# Side-chain replacements in an antibody Fv against a DUF3253 protein

## The starting interface

The starting design was an antibody Fv modelled against a DUF3253 domain-containing protein from Micrococcales. All structures and effects described here came from calculation, with no experimental measurement.

Target sequence: MGERGEPWWEDRSGDGFDERIAAALRALARKRNESSICPSDVARTVGGESWRAVMPDVRRVAAALADREEIVVTQKGEPVSIREARGPVRIIRGPKL

Starting Fv: VH: QVQLVQSGAELKKPGSSVKVSCKASGYTITSLLINWVKQAPGQGLEWIGRIFAHNGNTHYNQDFKDKATLTVDKSTNTAYMELSSLRSEDTAVYYCARQGPQKLIDWGQGTLVTVSS VL: DIQMTQSPSTLSASVGDRVTITCKASENIKNHLSWYQQKPGKAPKLLIYGASKLDTGVPSRFSGSGSGTDFTLTISSLQPDDFATYYCGQTRAYPYTFGQGTKVEVK

Predicted complex (target, then binder):
Amino acid sequence: MGERGEPWWEDRSGDGFDERIAAALRALARKRNESSICPSDVARTVGGESWRAVMPDVRRVAAALADREEIVVTQKGEPVSIREARGPVRIIRGPKL
Amino acid sequence: QVQLVQSGAELKKPGSSVKVSCKASGYTITSLLINWVKQAPGQGLEWIGRIFAHNGNTHYNQDFKDKATLTVDKSTNTAYMELSSLRSEDTAVYYCARQGPQKLIDWGQGTLVTVSS
Amino acid sequence: DIQMTQSPSTLSASVGDRVTITCKASENIKNHLSWYQQKPGKAPKLLIYGASKLDTGVPSRFSGSGSGTDFTLTISSLQPDDFATYYCGQTRAYPYTFGQGTKVEVK
């Protein structure tokens, strides 16, 4: 819930929204240990049934966390840039998380 | 903070093999890309290959494909490079380095391997 | 393989000098270029990645520029700690390759 009691995903302006996505992403990456997650796992945690609308924000936040080495994005078993990858990707816990 | 600590110097005879270790401390090795680099005395840097500790996938410089074997032991948080059929040209300092986005960061201190008769 | 050519091979300089080292790739590597500093008996140390981004803790007198095939490392005011050998390296394509090095030494 946001500061005024509304669902937080309805207020997607500013840094608070990105911070909530980042927190969910970090929590899921830690929880899965050495397993991988996909961006939609994060989106579903954050946006529930509206998860498709959150997907672009999840990918943008994932790119920032990968830059910080908190996660590693992979495709077909190889690390990739989520900004450059086409098709499905996986996310694993990075060395800085 | 991530540190890569390598095994100590080795003095080897031609024809033998050596296994250099590279232990990660401060976190688990499982999400790392570990690269290996050769520096012969007075020479520059030559990339040997890399291993993705997550799944064991490797890429080798063709020049080292029959010389070097890269492995990871997740239970000991350690990457290894084995050099086979040692010759005097293999005398060098060997570095491990983890790979980040567009960079080789956190280099080990290096392991001198000397091959002499 | 992508060849990386550094210029000059050796550079004599005094404290306070502006130092420029160039690196040329034999084919387009976009911004997949890093600069490393190495002192005798020590491992290489990352200075710059992505052609222009300073690694954490690297003094701001170091800067990098370029993209594609032509890259430059600049030290705006050389300090005593900066006498070392510098390498460029590319991670655009396998095999990863390095320049031959530039030794920056006391004039």

Antibody residues are marked HC (heavy chain) or LC (light chain) and numbered sequentially along each chain. Unmarked residues belong to the target.

The Fv rested on its HC loops. CDR-H1 lay along Arg93, Gly94 and Pro95. In CDR-H2, HC Phe52 packed against Thr74, Pro79 and Ile92, while polar side chains engaged Gly77 and Glu78. CDR-H3 met Glu69. Each variant was compared with the parent sequence, meaning the best design up to that point.

## The HC loops around Pro95 and Gly77

The first variant carried phenylalanine in place of HC Ile29, serine in place of HC Leu32 and asparagine in place of HC Gln102, and it came out ahead in the prediction. The serine gave up most of the leucine's contact with Pro95, but HC Thr28 now packed against that proline and formed a backbone hydrogen bond with it. Positions 29 and 102 made no steady target contact, so the loop may simply have settled better. All three replacements entered the parent sequence.

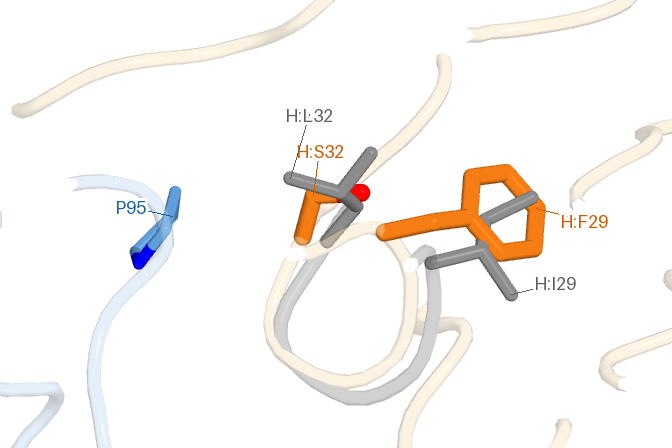
Serine at HC 32 and phenylalanine at HC 29 are shown with Pro95, with old side chains gray, new ones orange and target residues blue. Throughout, dashed lines are the polar contacts of just the one model drawn; some don't hold up in repeat predictions, and the text doesn't count them.

With leucine in place of HC Phe52 and serine in place of HC Pro101, predicted affinity fell sharply. No reliable binding arrangement emerged. The phenylalanine had covered Thr74 and Pro79, and the proline had lain against Asp67 and Glu69, so losing either ring could have loosened the fit.

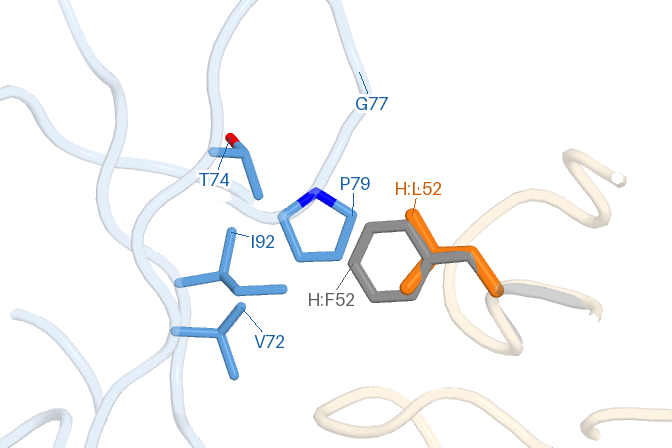
Leucine at HC 52 is laid onto the parent pose near Thr74, Pro79 and Ile92.

Arginine in place of HC Asn55, together with phenylalanine in place of HC Arg98, was disfavored by the calculation. A hydrogen bond to the Gly77 backbone and a salt bridge to Glu69 both gave way to packing. New contacts elsewhere, and removal of a positive charge near Lys96, apparently did not compensate.

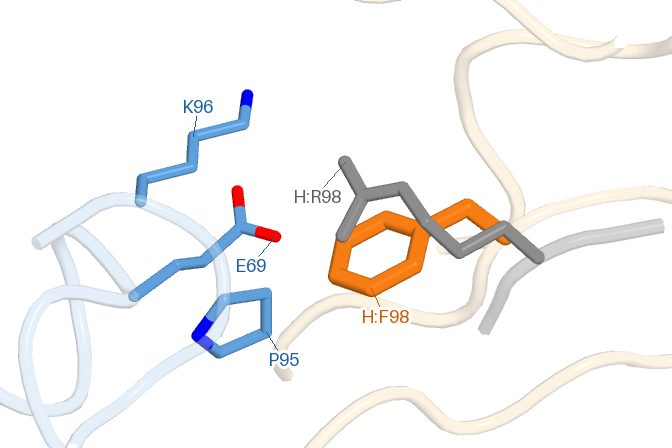
Phenylalanine at HC 98 is shown with Glu69, Pro95 and Lys96.

A variant with methionine in place of HC Asn55 and lysine in place of HC Ile105 came out behind in the prediction. Neither new side chain held a steady target contact. The isoleucine had only grazed Glu69, making the lost hydrogen bond to Gly77 the likelier cost.

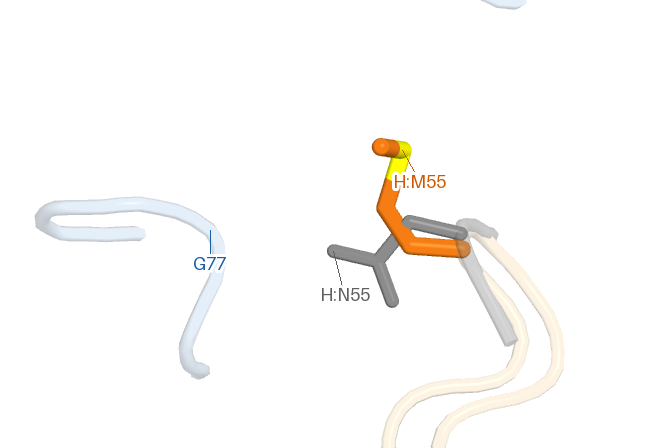
Methionine at HC 55 is shown with Gly77.

Predicted affinity fell with valine in place of HC Ser31 and leucine in place of HC Ile105. Valine packed against Ile92, Gly94 and Pro95 but had no hydroxyl to offer the Arg93 backbone, while position 105 stayed marginal. The serine's hydrogen bond may have been worth more than the added packing and a new salt bridge between HC Lys74 and Glu34.

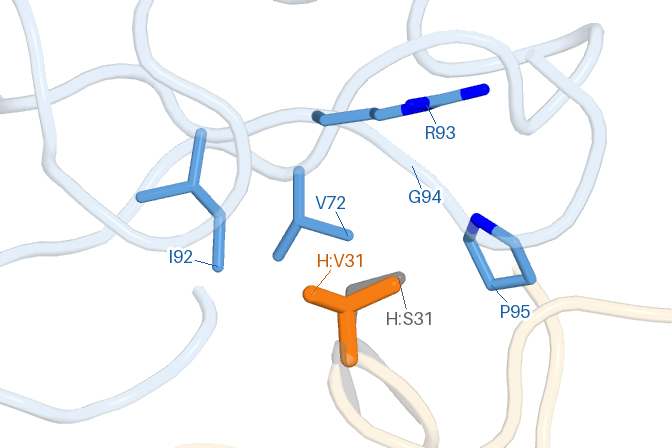
Valine at HC 31 is shown with the stretch from Ile92 to Pro95.

## CDR-H3 and Glu69

The combination of valine in place of HC His59, arginine in place of HC Pro101 and lysine in place of HC Ile105 was strongly disfavored by the calculation. The complex could not be modelled with confidence. Valine could not reproduce the histidine's hydrogen bond to Glu78, and arginine, although complementary in charge to Asp67 and Glu69, may have been too large for the proline's site.

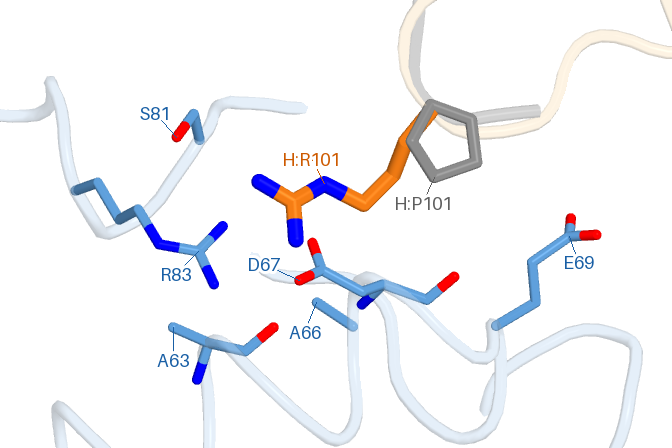
Arginine at HC 101 is laid onto the parent pose near Ala66, Asp67 and Glu69.

Glycine in place of HC Arg98, with valine in place of HC Ile105, came out far behind in the prediction. Position 98 lost its salt bridge and all steady contact, and the valine only brushed the target. HC Lys103 paired with Glu69 instead, which suggested that a nearby positive charge could not simply stand in for the arginine.

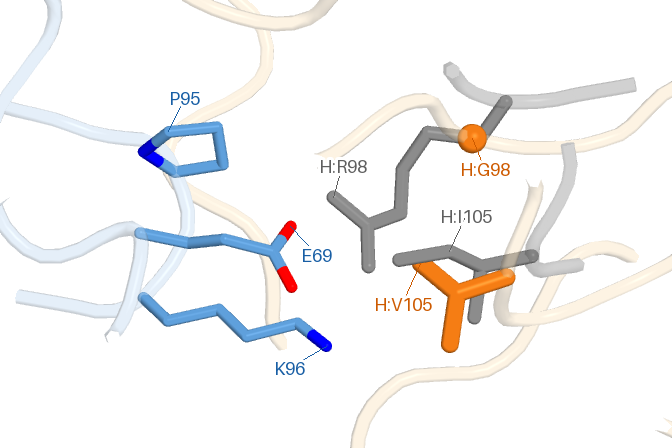
Glycine at HC 98 and valine at HC 105 are shown with Glu69, Pro95 and Lys96.

With glutamate in place of HC Tyr27, aspartate in place of HC Ser32 and tyrosine in place of HC Arg98, predicted affinity dropped steeply. The variant had no dependable pose. It put acids at two positions that had faced the nonpolar ring of Pro95 and again removed the charged partner of Glu69.

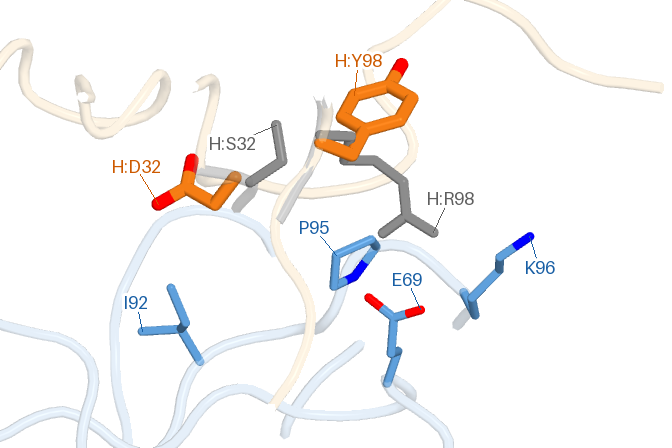
Tyrosine at HC 98 and aspartate at HC 32 are laid onto the parent pose near Glu69 and Pro95.

## CDR-H2 and the loop from Gly77 to Pro79

The calculation strongly disfavored threonine in place of both HC Arg50 and HC Phe52. The position of the Fv became uncertain. Threonine has neither the charge to form a salt bridge with Glu78 nor the broad face to cover Thr74 and Pro79.

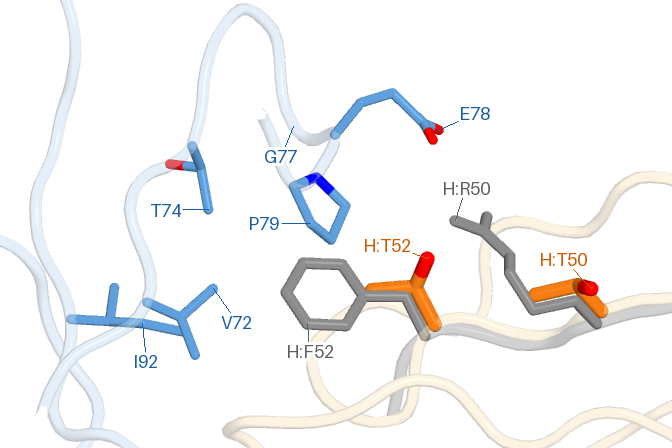
Threonines at HC 50 and 52 are laid onto the parent pose near Thr74, Glu78 and Pro79.

The next variant had serine in place of HC Thr30, phenylalanine in place of HC Arg50 and tyrosine in place of HC Asn57, and it finished far behind in the prediction. No convincing complex formed. The threonine had made no steady contact, whereas the arginine and asparagine had both engaged Glu78, and the asparagine also Gly77. Bulky rings probably disrupted this polar network.

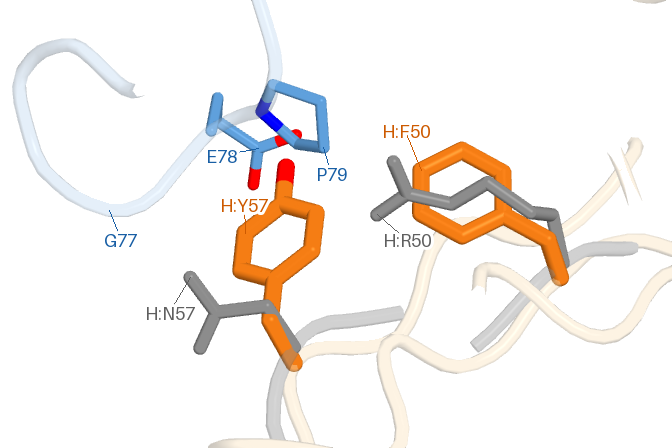
Tyrosine at HC 57 and phenylalanine at HC 50 are laid onto the parent pose near Gly77, Glu78 and Pro79.

Lysine in place of HC Arg50, proline in place of HC Phe52 and isoleucine in place of HC Gly100 brought a large fall in predicted affinity. Here too the pose was unresolved. Lysine preserved the charge facing Glu78, but proline removed the aromatic ring and isoleucine added bulk beside Glu69, so the lysine could not be judged separately.

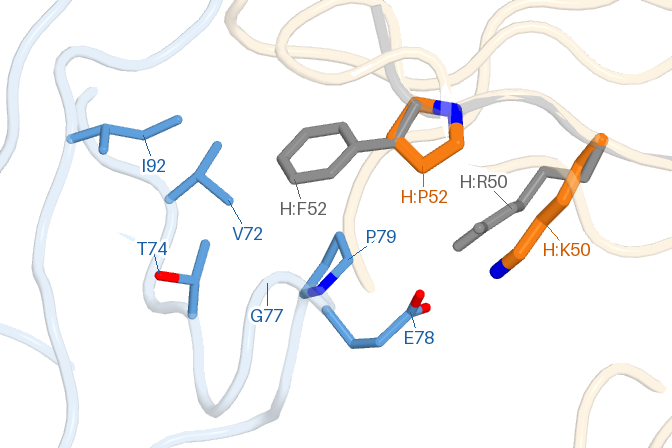
Proline at HC 52 and lysine at HC 50 are laid onto the parent pose near Thr74, Glu78 and Pro79.

Serine in place of HC Asn55, paired with histidine in place of HC Pro101, was heavily disfavored by the calculation. The serine kept the hydrogen bond to Gly77. The histidine, however, packed against Asp67 without Glu69, and HC His59 lost its bond to Glu78, hinting at a shift across the interface.

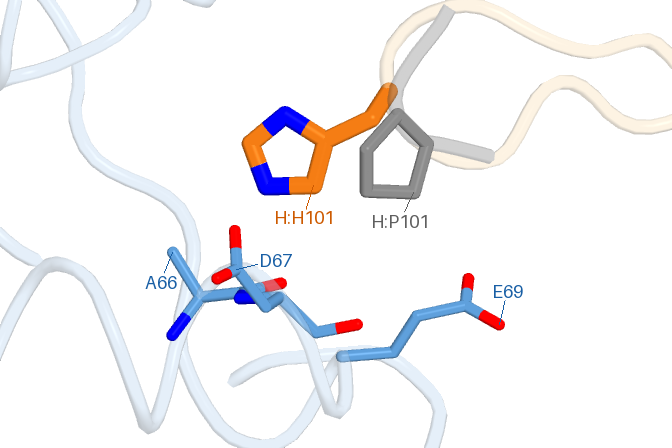
Histidine at HC 101 is shown with Ala66, Asp67 and Glu69.

## The surface around Ile92 and Arg93

Tyrosine in place of HC His54 and lysine in place of HC Ile105 left predicted affinity essentially unchanged. One ring succeeded another against Ile92, and the lysine gave up only a glancing contact with Glu69. Neither replacement was carried forward from this variant.

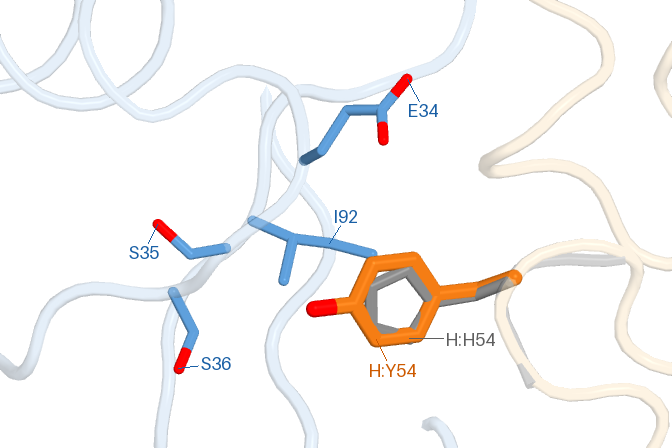
Tyrosine at HC 54 is shown with Glu34, Ser35, Ser36 and Ile92.

A variant with aspartate in place of HC Ser31, serine in place of HC Phe52 and threonine in place of LC Arg92 came out far behind in the prediction. It could not be placed reliably on the target. The LC arginine had scarcely reached Glu84, so the likelier causes were the missing phenylalanine and the loss of the hydroxyl that had bonded to Arg93.

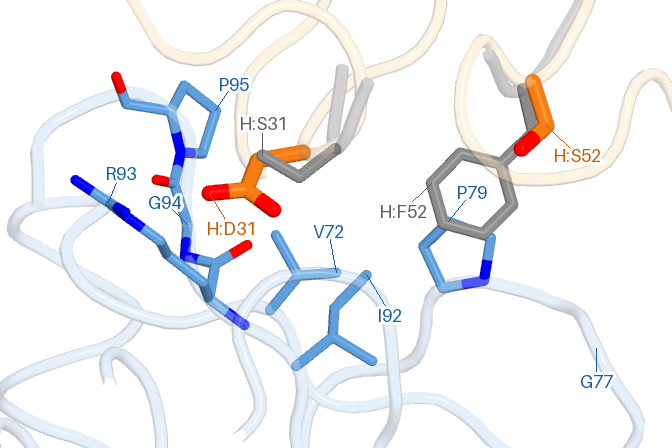
Aspartate at HC 31 and serine at HC 52 are laid onto the parent pose near Pro79, Ile92 and Arg93.

Isoleucine in place of HC Thr28, with tyrosine in place of HC His54, was favored by the calculation. The isoleucine kept the packing and backbone hydrogen bond at Pro95 and added contact with Arg93, as suits a larger nonpolar side chain. The tyrosine stayed against Ile92 and now also hydrogen-bonded to the Glu34 backbone. Its earlier neutral result pointed toward the isoleucine, although neither was tested alone. Both joined the parent sequence.

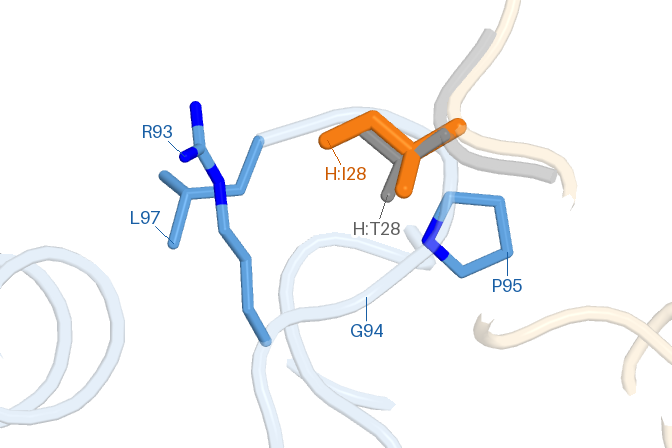
Isoleucine at HC 28 is shown with Arg93, Gly94, Pro95 and Leu97.

## CDR-H3 beside Ala66 and Asp67

With histidine in place of HC Gly100 and lysine in place of LC Asn31, predicted affinity fell. The glycine had only skimmed Glu69, whereas the histidine packed against it and hydrogen-bonded to the Ala66 backbone. That apparent gain came with the loss of HC Pro101's contacts with Asp67 and Glu69. LC position 31 made no steady contact before or after.

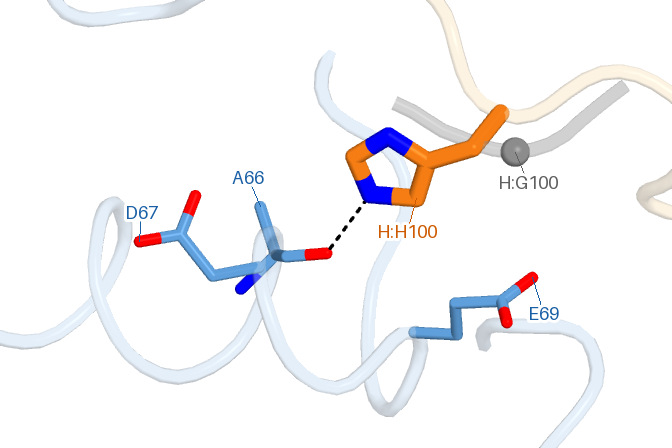
Histidine at HC 100 is shown with Ala66, Asp67 and Glu69.

Histidine in place of HC Gly100, now with isoleucine in place of HC Leu104 and glutamate in place of LC Asp55, came out level in the prediction. The histidine made the same contacts, and the other two positions had no steady ones. HC Pro101 again left Asp67 and Glu69 but this time settled against Pro79 and Val80, perhaps offsetting the loss. The parent sequence was retained.

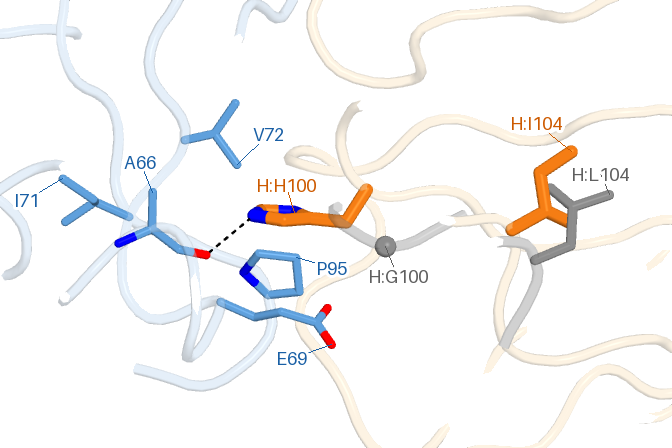
Histidine at HC 100 and isoleucine at HC 104 are shown with Ala66, Glu69, Val72 and Pro95.

Tryptophan in place of HC Tyr27, glutamine in place of HC Tyr54 and phenylalanine in place of HC Gly100 were together strongly disfavored by the calculation. Packing against Pro95 and Ile92 survived, but the hydrogen bond to Glu34 did not. The phenylalanine lay against Ala66 and Glu69, and HC Pro101 lost its contacts, consistent with crowding in CDR-H3.

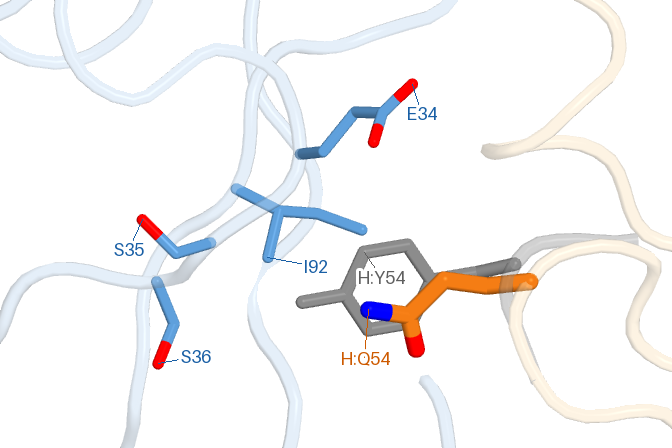
Glutamine at HC 54 is shown with Glu34, Ser35, Ser36 and Ile92.

## What the target asks of a binder

The best design carried HC Ile28, Phe29, Ser32, Tyr54 and Asn102 and was favored over the start by the calculation. Its confidently modelled interface also included a salt bridge between LC Arg92 and Glu84.

Final Fv: VH: QVQLVQSGAELKKPGSSVKVSCKASGYIFTSSLINWVKQAPGQGLEWIGRIFAYNGNTHYNQDFKDKATLTVDKSTNTAYMELSSLRSEDTAVYYCARQGPNKLIDWGQGTLVTVSS VL: DIQMTQSPSTLSASVGDRVTITCKASENIKNHLSWYQQKPGKAPKLLIYGASKLDTGVPSRFSGSGSGTDFTLTISSLQPDDFATYYCGQTRAYPYTFGQGTKVEVK

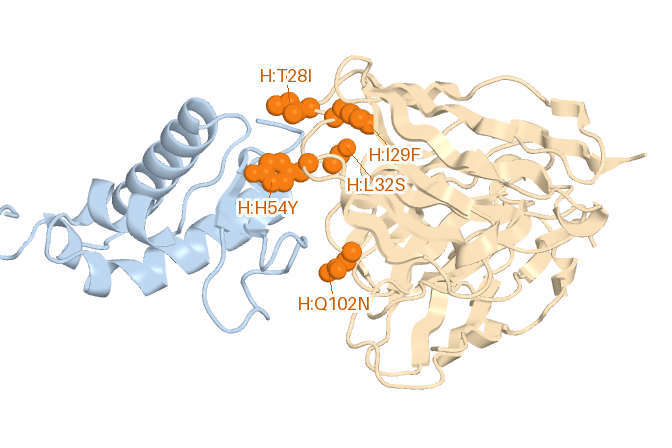
The final complex is shown with the target pale blue, the binder pale orange and the side chains that differ from the start as orange spheres.

Because replacements were always combined, the preference at each position remained an inference. The predictions favored arginines at HC 50 and 98 to meet Glu78 and Glu69, with HC Asn55, Asn57 and His59 hydrogen-bonding to Gly77 or Glu78. They favored the ring of HC Phe52 over Thr74 and Pro79, and the compact HC Pro101 beside Asp67 and Glu69. Along Ile92 to Pro95, the preferred arrangement combined packing from HC Tyr27, Ile28 and Tyr54 with the small hydroxyl side chain of HC Ser31.

The changes to avoid, on these predictions, were shrinking HC Phe52, exchanging salt bridges or hydrogen bonds for packing alone, and adding bulk at HC 100 or 101, which never produced a gain.